# Changing a nanobody against the small subunit of assimilatory nitrite reductase

The target, assimilatory nitrite reductase small subunit: MNWLDICSLDEINPLGSRVVAGPKGDIAIFRAADDQVFALDDRCPHKGGPLSQGLIYGKRVACPLHNWQIELESGEAVAPDQGCAHRHPVRVENGRVLLGLDSVALCA

The starting nanobody: EVKLVESGGGLVQPGGSLRLSCAASGGTFEKYYVGWYRQTPGKQRDLVADINVFGGTNYGDSVKGRFTISRDNTKNTVYLQMNSLKPEDTAVYYCARASRYLIRPRPEDYAYWGQGTQVTVSS

Backbone model:
């Protein structure tokens, strides 16, 4: 696994996100209130709305276009909606956000 | 030093088209987010479109479907094709390049800006 040093955790607001370019599309890195981080394709499975612009509450983000709720940990849409955003490996080490661009965790 | 020069602005009737160009010297567009912004008097600059290092694009809601951003790395140039122009599109259009590759800059984080090119859409 090749970890890419992206930014300081402080560059991502709590309950906010930052967008990073990925080879298959933009990736949103979310910061939850407890400072856990999650990385998903920045594209709602419904109609592709930018998840990075959605409201974060708990460990979910609401898509800004149609309010689909997506679980940050799994990338899966909350029932009754269906679909998922692919996950990317991400972690915080020594205050730095590290992203695995070469790896994609499929929803299922 | 990186310099950005916009061109292709002008006066056009509603429904018309223009193609803006942004040429870079002293640096490359290849590894960076590049964006087009526009500004009307008394307002902040608004994102029109950006393109990432891998060619992925993003558009402001008011221009989606009408404008297309593209990049030609062999000419070190970024384009904005503007179709179906409306009077609301009247603004000074600015090209901007990020200083950090991979990360989409916030508007305040863009390192390099062009001088702007005027686009006027009037009947």
């Amino acid at each position: 696994m090749n970890w890419l040093d992206i930014c300081s955790l402080d560059e991502i607001n709590p309950l906010g996100s930052r967008v990073v370019a990925g080879p298959k599309g933009d990736i949103a890195i979310f910061r939850a209130a407890d400072d856990q981080v999650f990385a998903l394709d920045d594209r709602c499975p419904h109609k592709g709305g930018p998840l990075s612009q959605g409201l974060i509450y708990g460990k979910r983000v609401a898509c800004p276009l149609h309010n689909w709720q997506i679980e940050l940990e799994s990338g899966e849409a909350v029932a009754p909606d269906q679909g998922c955003a692919h996950r990317h490996p991400v972690r915080v080490e020594n205050g730095r956000v590290l992203l695995g661009l070469d790896s994609v965790a499929l929803c299922a | 030093e990186v310099k950005l020069v916009e061109s292709g602005g002008g006066l056009v009737q509603p429904g018309g088209s223009l193609r803006l160009s942004c040429a870079a010297s002293g640096g490359t567009f290849e590894k960076y987010y590049v964006g087009w912004y526009r500004q009307t008097p008394g307002k902040q600059r608004d994102l029109v479109a950006d393109i990432n290092v891998f060619g992925g694009t993003n558009y402001g809601d008011s221009v989606k479907g009408r404008f297309t951003i593209s990049r030609d790395n062999t000419k070190n140039t970024v384009y904005l094709q503007m179709n179906s122009l409306k009077p609301e599109d009247t603004a000074v259009y600015y090209c901007a390049r990020a200083s950090r590759y991979l990360i989409r800059p916030r508007p305040e984080d863009y390192a390099y800006w062009g001088q702007g090119t005027q686009v006027t859409v009037s009947s």

Numbering is sequential along each chain, not an antibody scheme, and residues belong to the nanobody unless labelled as the target's.

The site centres on the target strand from R18 to G22, with target I6, E11 and D26 nearby. CDR3 pairs with this strand through the backbones of L102 and R104, while CDR1 and CDR2 gather around target A21. All structures and outcomes here come from computation, not experiment.

## CDR2 and CDR3 along the target strand

Round 1 tries V53Y/F54S/R100N/R104W, and predicted affinity is far lower than for the incumbent, the best design so far. In that starting design, F54 covers target A21, G22 and P23, while R100 and R104 form salt bridges with target E11 and D26, respectively. Losing the ring and both charges could be costly, but the variant has no reliable pose to inspect.

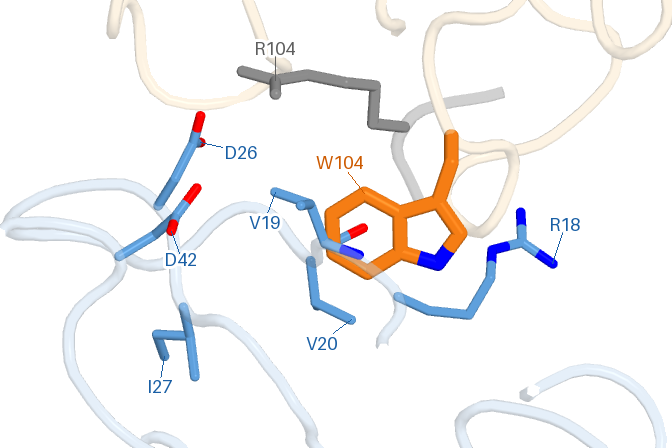
R104W overlaid on the earlier pose near target R18, V19 and D26, with the old side chain gray, the new one orange and target residues blue. Here and below, any dashes link polar atoms that lie close in one sampled model; the description keeps to bonds found in a majority of the models.

Round 2 sets N52Y/R104W against the incumbent, which has a large predicted advantage. N52 and R104 both make polar contacts with target D26. Two bulky aromatics probably suit that carboxylate poorly, and the variant cannot be placed with confidence.

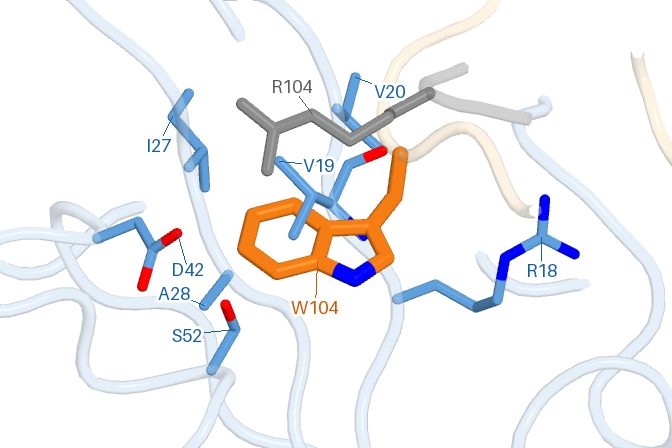
R104W overlaid on the earlier pose beside target R18, V19 and V20.

With F54Y/P105L in round 3, the nanobody is predicted to bind much worse. Tyrosine only adds a hydroxyl to the ring over target A21 to P23, and P105 merely grazes target R18. Proline may hold CDR3 in shape, but with no dependable pose the contacts leave this unexplained.

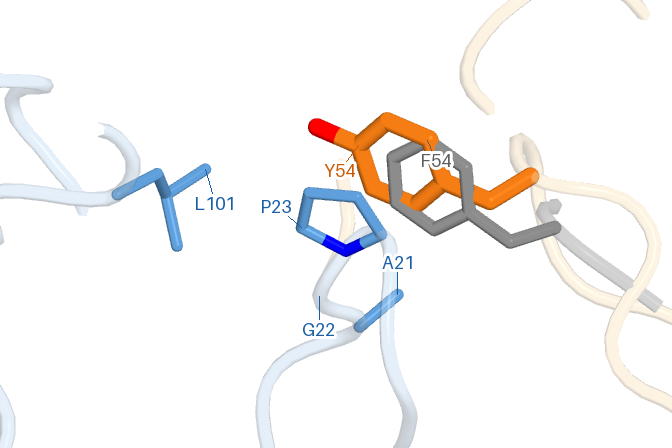
F54Y beside target A21, G22 and P23.

Round 4, R104Y/P105W/R106D/D109N, is expected to weaken binding greatly. It removes the charge paired with target D26 and puts an acid where R106 donates a hydrogen bond to the backbone of target E11. Repulsion is plausible, though no convincing complex emerges.

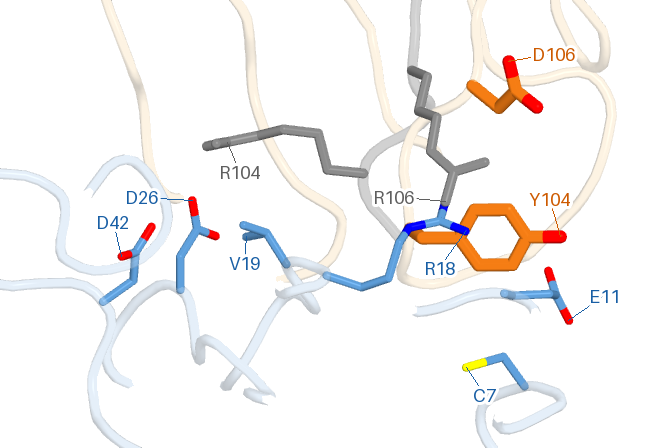
R104Y and R106D overlaid on the earlier pose near target E11, R18 and D26.

Modelled affinity after R104W/R106D in round 5 is sharply reduced. P105 and D109 are intact this time, yet the pose is still uncertain, suggesting that at least one of these arginines matters beside the target's acids.

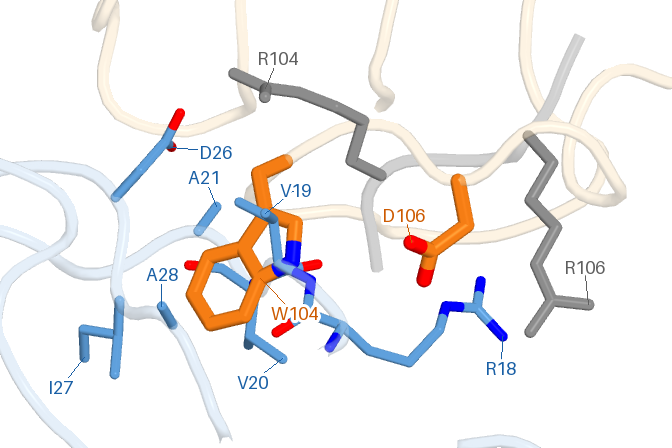
R104W and R106D overlaid on the earlier pose near target R18, V19 and D26.

Round 6 brings R100L/L102R/I103E/R104N, with far lower predicted affinity. The arginines behind both salt bridges go, and a carboxylate replaces the isoleucine resting on target I6. Burying a charge is usually expensive, although there is no trustworthy pose to confirm that it happens here.

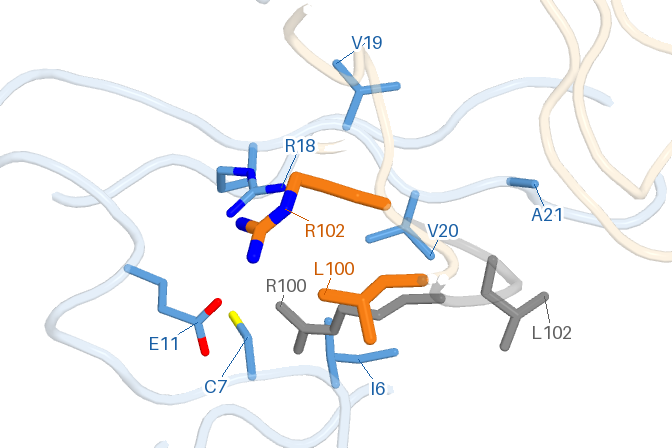
R100L and L102R overlaid on the earlier pose near target I6, E11 and A21.

Round 7 compares L102Y/P105T/R106S/D109N with the incumbent, and the prediction strongly favors the incumbent. Tyrosine could in principle keep the backbone bond from L102 to target A21, but serine lacks the reach of R106 toward target E11. The placement is unresolved even with R104 retained.

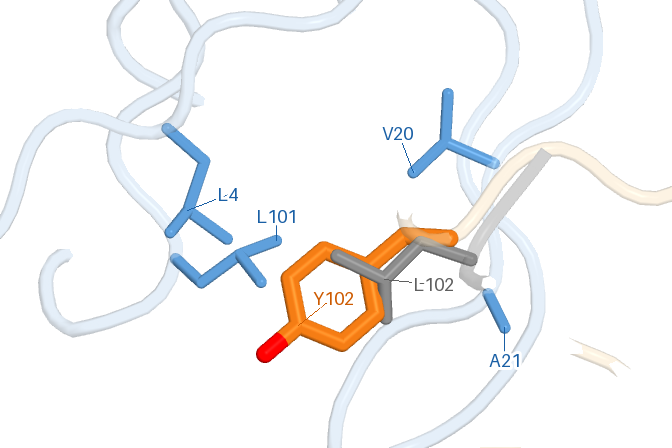
L102Y among target L4, V20, A21 and L101.

## The flanks at target I6 and D26

With R100H/I103L in round 8, the nanobody is predicted to bind better, and both changes carry forward. L103 lies against target I6, C7 and R18, where isoleucine packed against target I6 alone. H100 gives up the salt bridge to target E11 and the bond to the target I6 backbone, but takes a positive charge away from target R18. Y33 and N52 also lose their hydrogen bonds to the target. Broader packing and less repulsion may outweigh those losses.

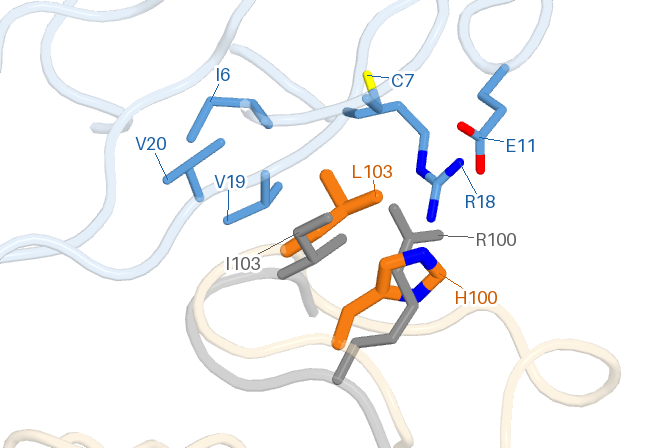
I103L and R100H near target I6, C7, E11 and R18.

Round 9, F29L/N52S/V53I/F54Y, is expected to improve binding and becomes the incumbent. Y54 covers target A21 to P23 as phenylalanine did, the smaller S52 only brushes target A21, and positions 29 and 53 make no lasting contact. L103 also slips off target I6, so the contacts do not explain the gain. F54Y, also part of round 3, is evidently tolerated in this setting.

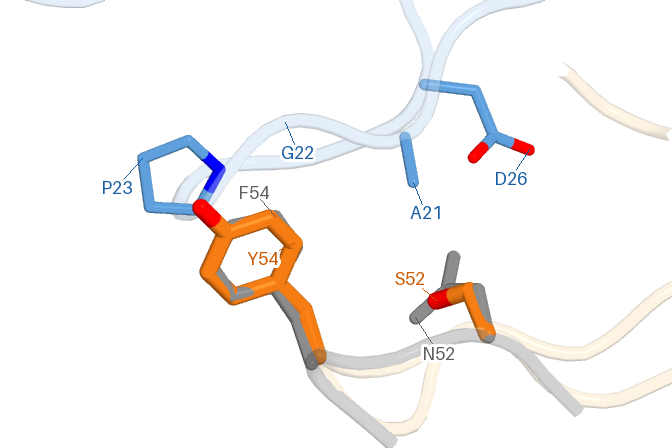
F54Y and N52S near target A21, G22, P23 and D26.

Computed affinity after G56S/Y101P in round 10 is improved, and both changes are kept. Serine supplies a hydroxyl that bonds to target D26, where glycine had no side chain to offer. Neither residue at 101 holds a target contact, but H100 now rests on target I6 and bonds to the backbone of target D5 and I6. Proline may be setting the loop's shape, though the two changes cannot be credited separately.

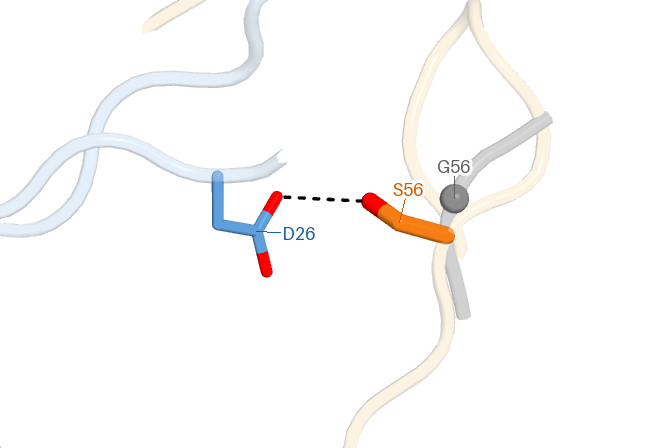
G56S beside target D26.

## Around target E11, R18 and V19

Round 11 tries Y33E/P105S/R106L/D109G, and predicted affinity is far lower. In the incumbent, R106 now pairs with target E11 and D109 with target R18, although each also sits near a like charge. The variant removes this complementary pair along with the Y33 ring on target A21, which may be why it finds no reliable pose.

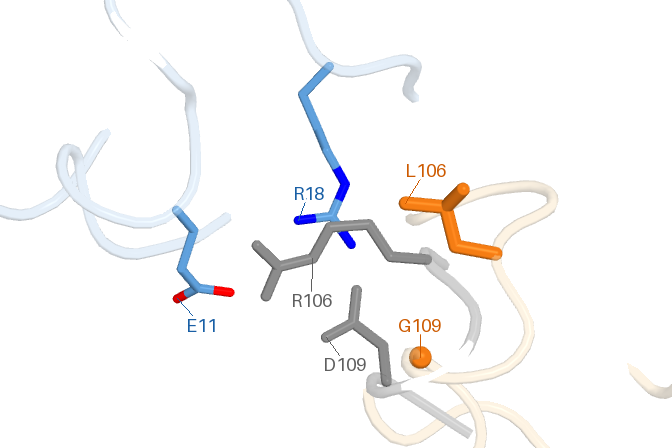
R106L and D109G near target E11 and R18.

In round 12, Y33V/R106E leaves the incumbent with a large predicted advantage. Valine no longer reaches target A21. E106 loses the salt bridge to target E11 and only skims target R18, so reversing the charge gains no new partner. Y54 also leaves target A21, and S56 loses its bond to target D26.

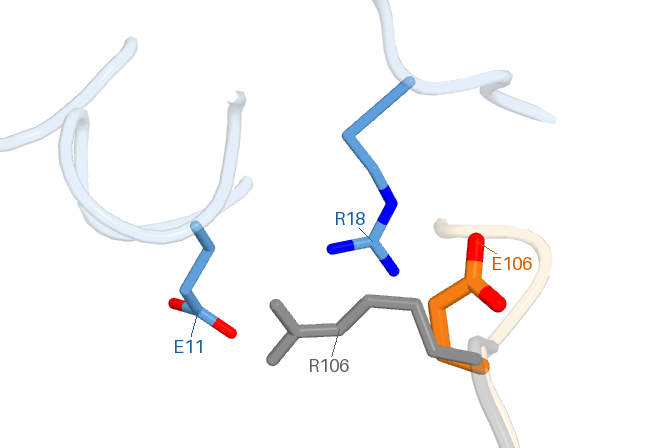
R106E near target E11 and R18.

With L103D/R104A in round 13, the nanobody is predicted to bind much worse. Aspartate is probably a poor substitute for a leucine that currently lies against target I6 and R18, and alanine cannot form a salt bridge with target D26. The variant's placement is too uncertain to say more.

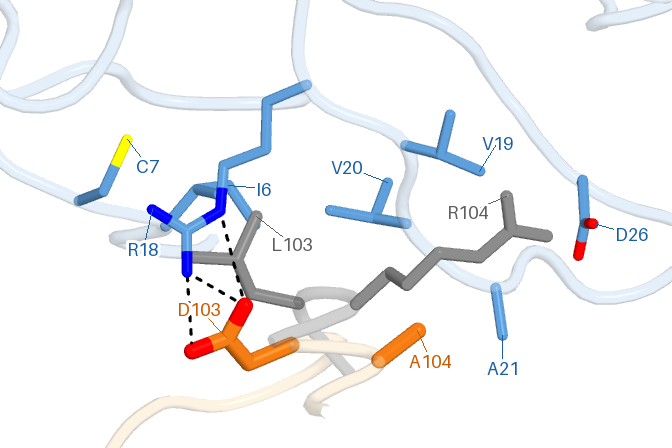
R104A and L103D near target I6, R18, V19 and D26.

## The surface from target A21 to I6

Round 14, Y33F/S52V/Y54V/R104I, is expected to weaken binding greatly. I104 keeps the backbone bonds to target R18 and V19 and still packs against the latter, but loses the salt bridge to target D26. F33 hardly meets target A21, neither valine holds a contact, and S56 and R106 lose their links to target D26 and E11. Strand pairing alone appears insufficient.

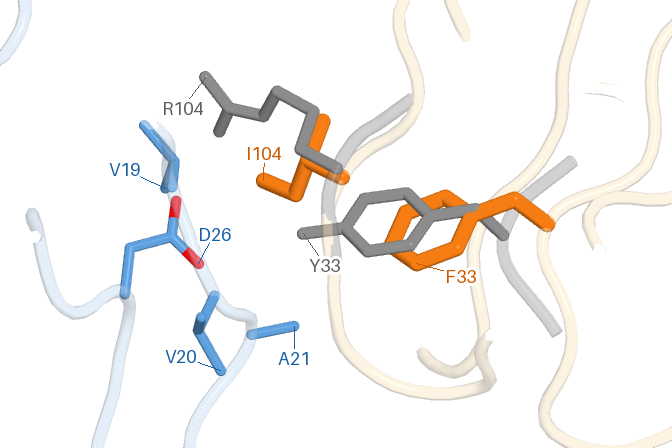
R104I and Y33F near target V19, A21 and D26.

Predicted affinity after Y54V/L102F in round 15 is greatly reduced. F102 gains packing against target L4 and I6 but loses the backbone bond to target A21, while V54 scarcely reaches the surface that tyrosine covered. The hydrogen bonds from S56 and H100 go too, so the new hydrophobic contact seems a poor trade.

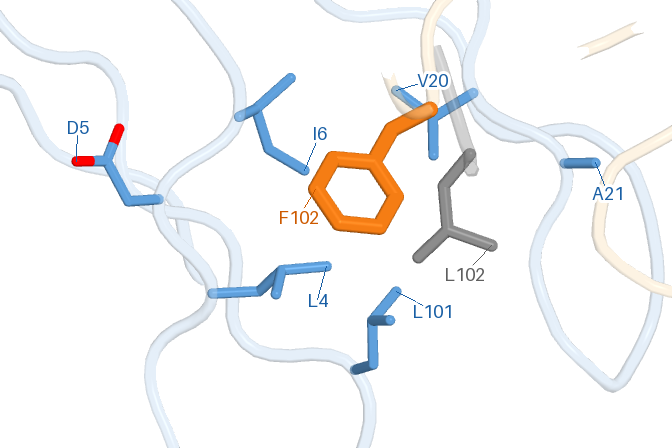
L102F among target L4, I6 and A21.

Round 16 brings Y33F/H100P/L103I/R106A, with far lower modelled affinity. Proline cannot reproduce histidine's bonds to the backbone of target D5 and I6, and alanine cannot pair with target E11. These look more disruptive than the two conservative changes, but no firm pose settles it.

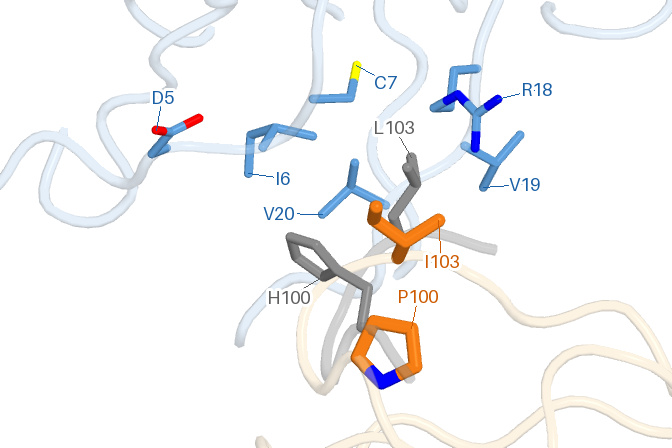
L103I and H100P near target D5, I6 and R18.

Round 17 sets Y33W/S52R against the incumbent, which comes out far ahead in the prediction. W33 keeps the packing against target A21, and R52 joins it there while forming a salt bridge with target D26. S56 loses its bond to that acid. Crowding near R104 is possible, but the contacts alone do not explain so large a drop.

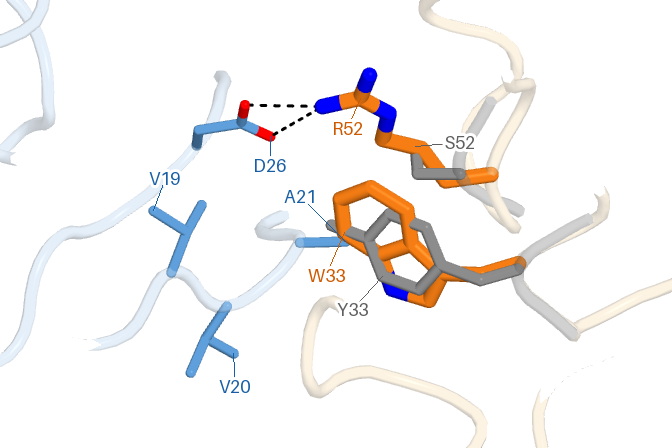
Y33W and S52R near target V19, A21 and D26.

With Y33I/Y54F/L102E/D109G in round 18, the nanobody is expected to bind much worse. F54 keeps the ring contacts, and E102 keeps the backbone bond to target A21 while touching target L4. The likelier costs are the fading contact from position 33 to target A21, the lost salt bridges to target R18 and E11, and the lost S56 bond.

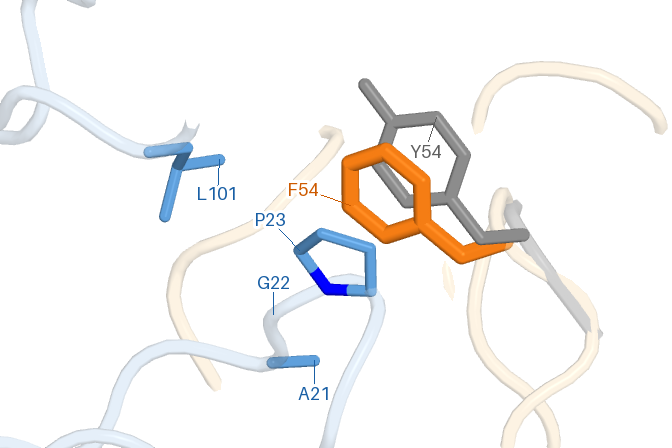
Y54F beside target A21, G22 and P23, with the old binder overlaid on the new pose.

Round 19, K31Y/I53P/S56G/H100R, is expected to weaken binding. P53 gains packing against target A21, and position 31 stays out of contact. G56 cannot keep the bond to target D26, while R100 trades histidine's hold on target D5 and I6 for a salt bridge with target E11, close to the like charge of target R96. This fits a preference for S56 and H100 without isolating either.

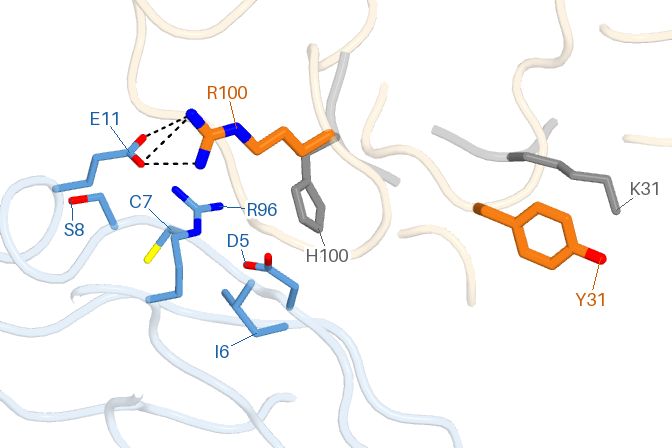
H100R and K31Y, with target D5, I6, E11 and R96.

## The whole interface

The best design comes from round 10 and carries F29L/N52S/V53I/F54Y/G56S/R100H/Y101P/I103L. It has a confidently modelled interface and is predicted to bind far better than the start.

Its sequence: EVKLVESGGGLVQPGGSLRLSCAASGGTLEKYYVGWYRQTPGKQRDLVADISIYGSTNYGDSVKGRFTISRDNTKNTVYLQMNSLKPEDTAVYYCARASHPLLRPRPEDYAYWGQGTQVTVSS

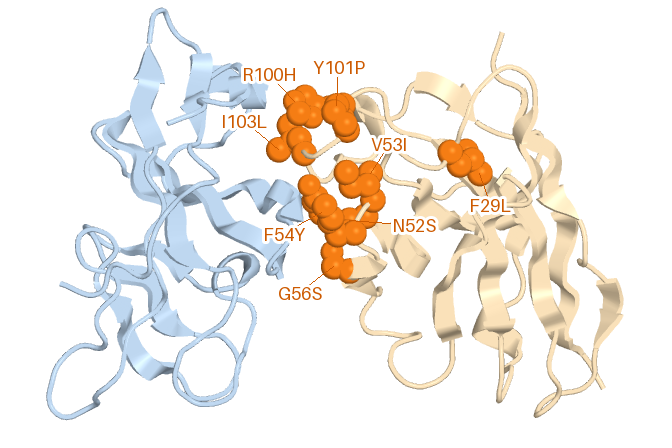
The final complex, with the target pale blue, the nanobody pale orange and side chains that differ from the start as orange spheres.

The predictions favor a CDR3 whose backbone pairs with target A21 and V19 through positions 102 and 104, supported by matched charges: R104 with target D26, R106 with target E11, and D109 with target R18. Near target I6 they favor histidine at 100 and leucine at 103, with proline at 101. Over target A21 to P23 they favor aromatic rings, tyrosines at 33 and 54 in the best design, alongside a small hydrogen-bond donor at 56 for target D26.

They disfavor variants that strip or reverse those CDR3 charges, shrink the rings, put acids at 103 or add bulk at 52. Every round combines changes, so these preferences are inferred from combinations, and a new contact is best judged together with whatever is lost around it.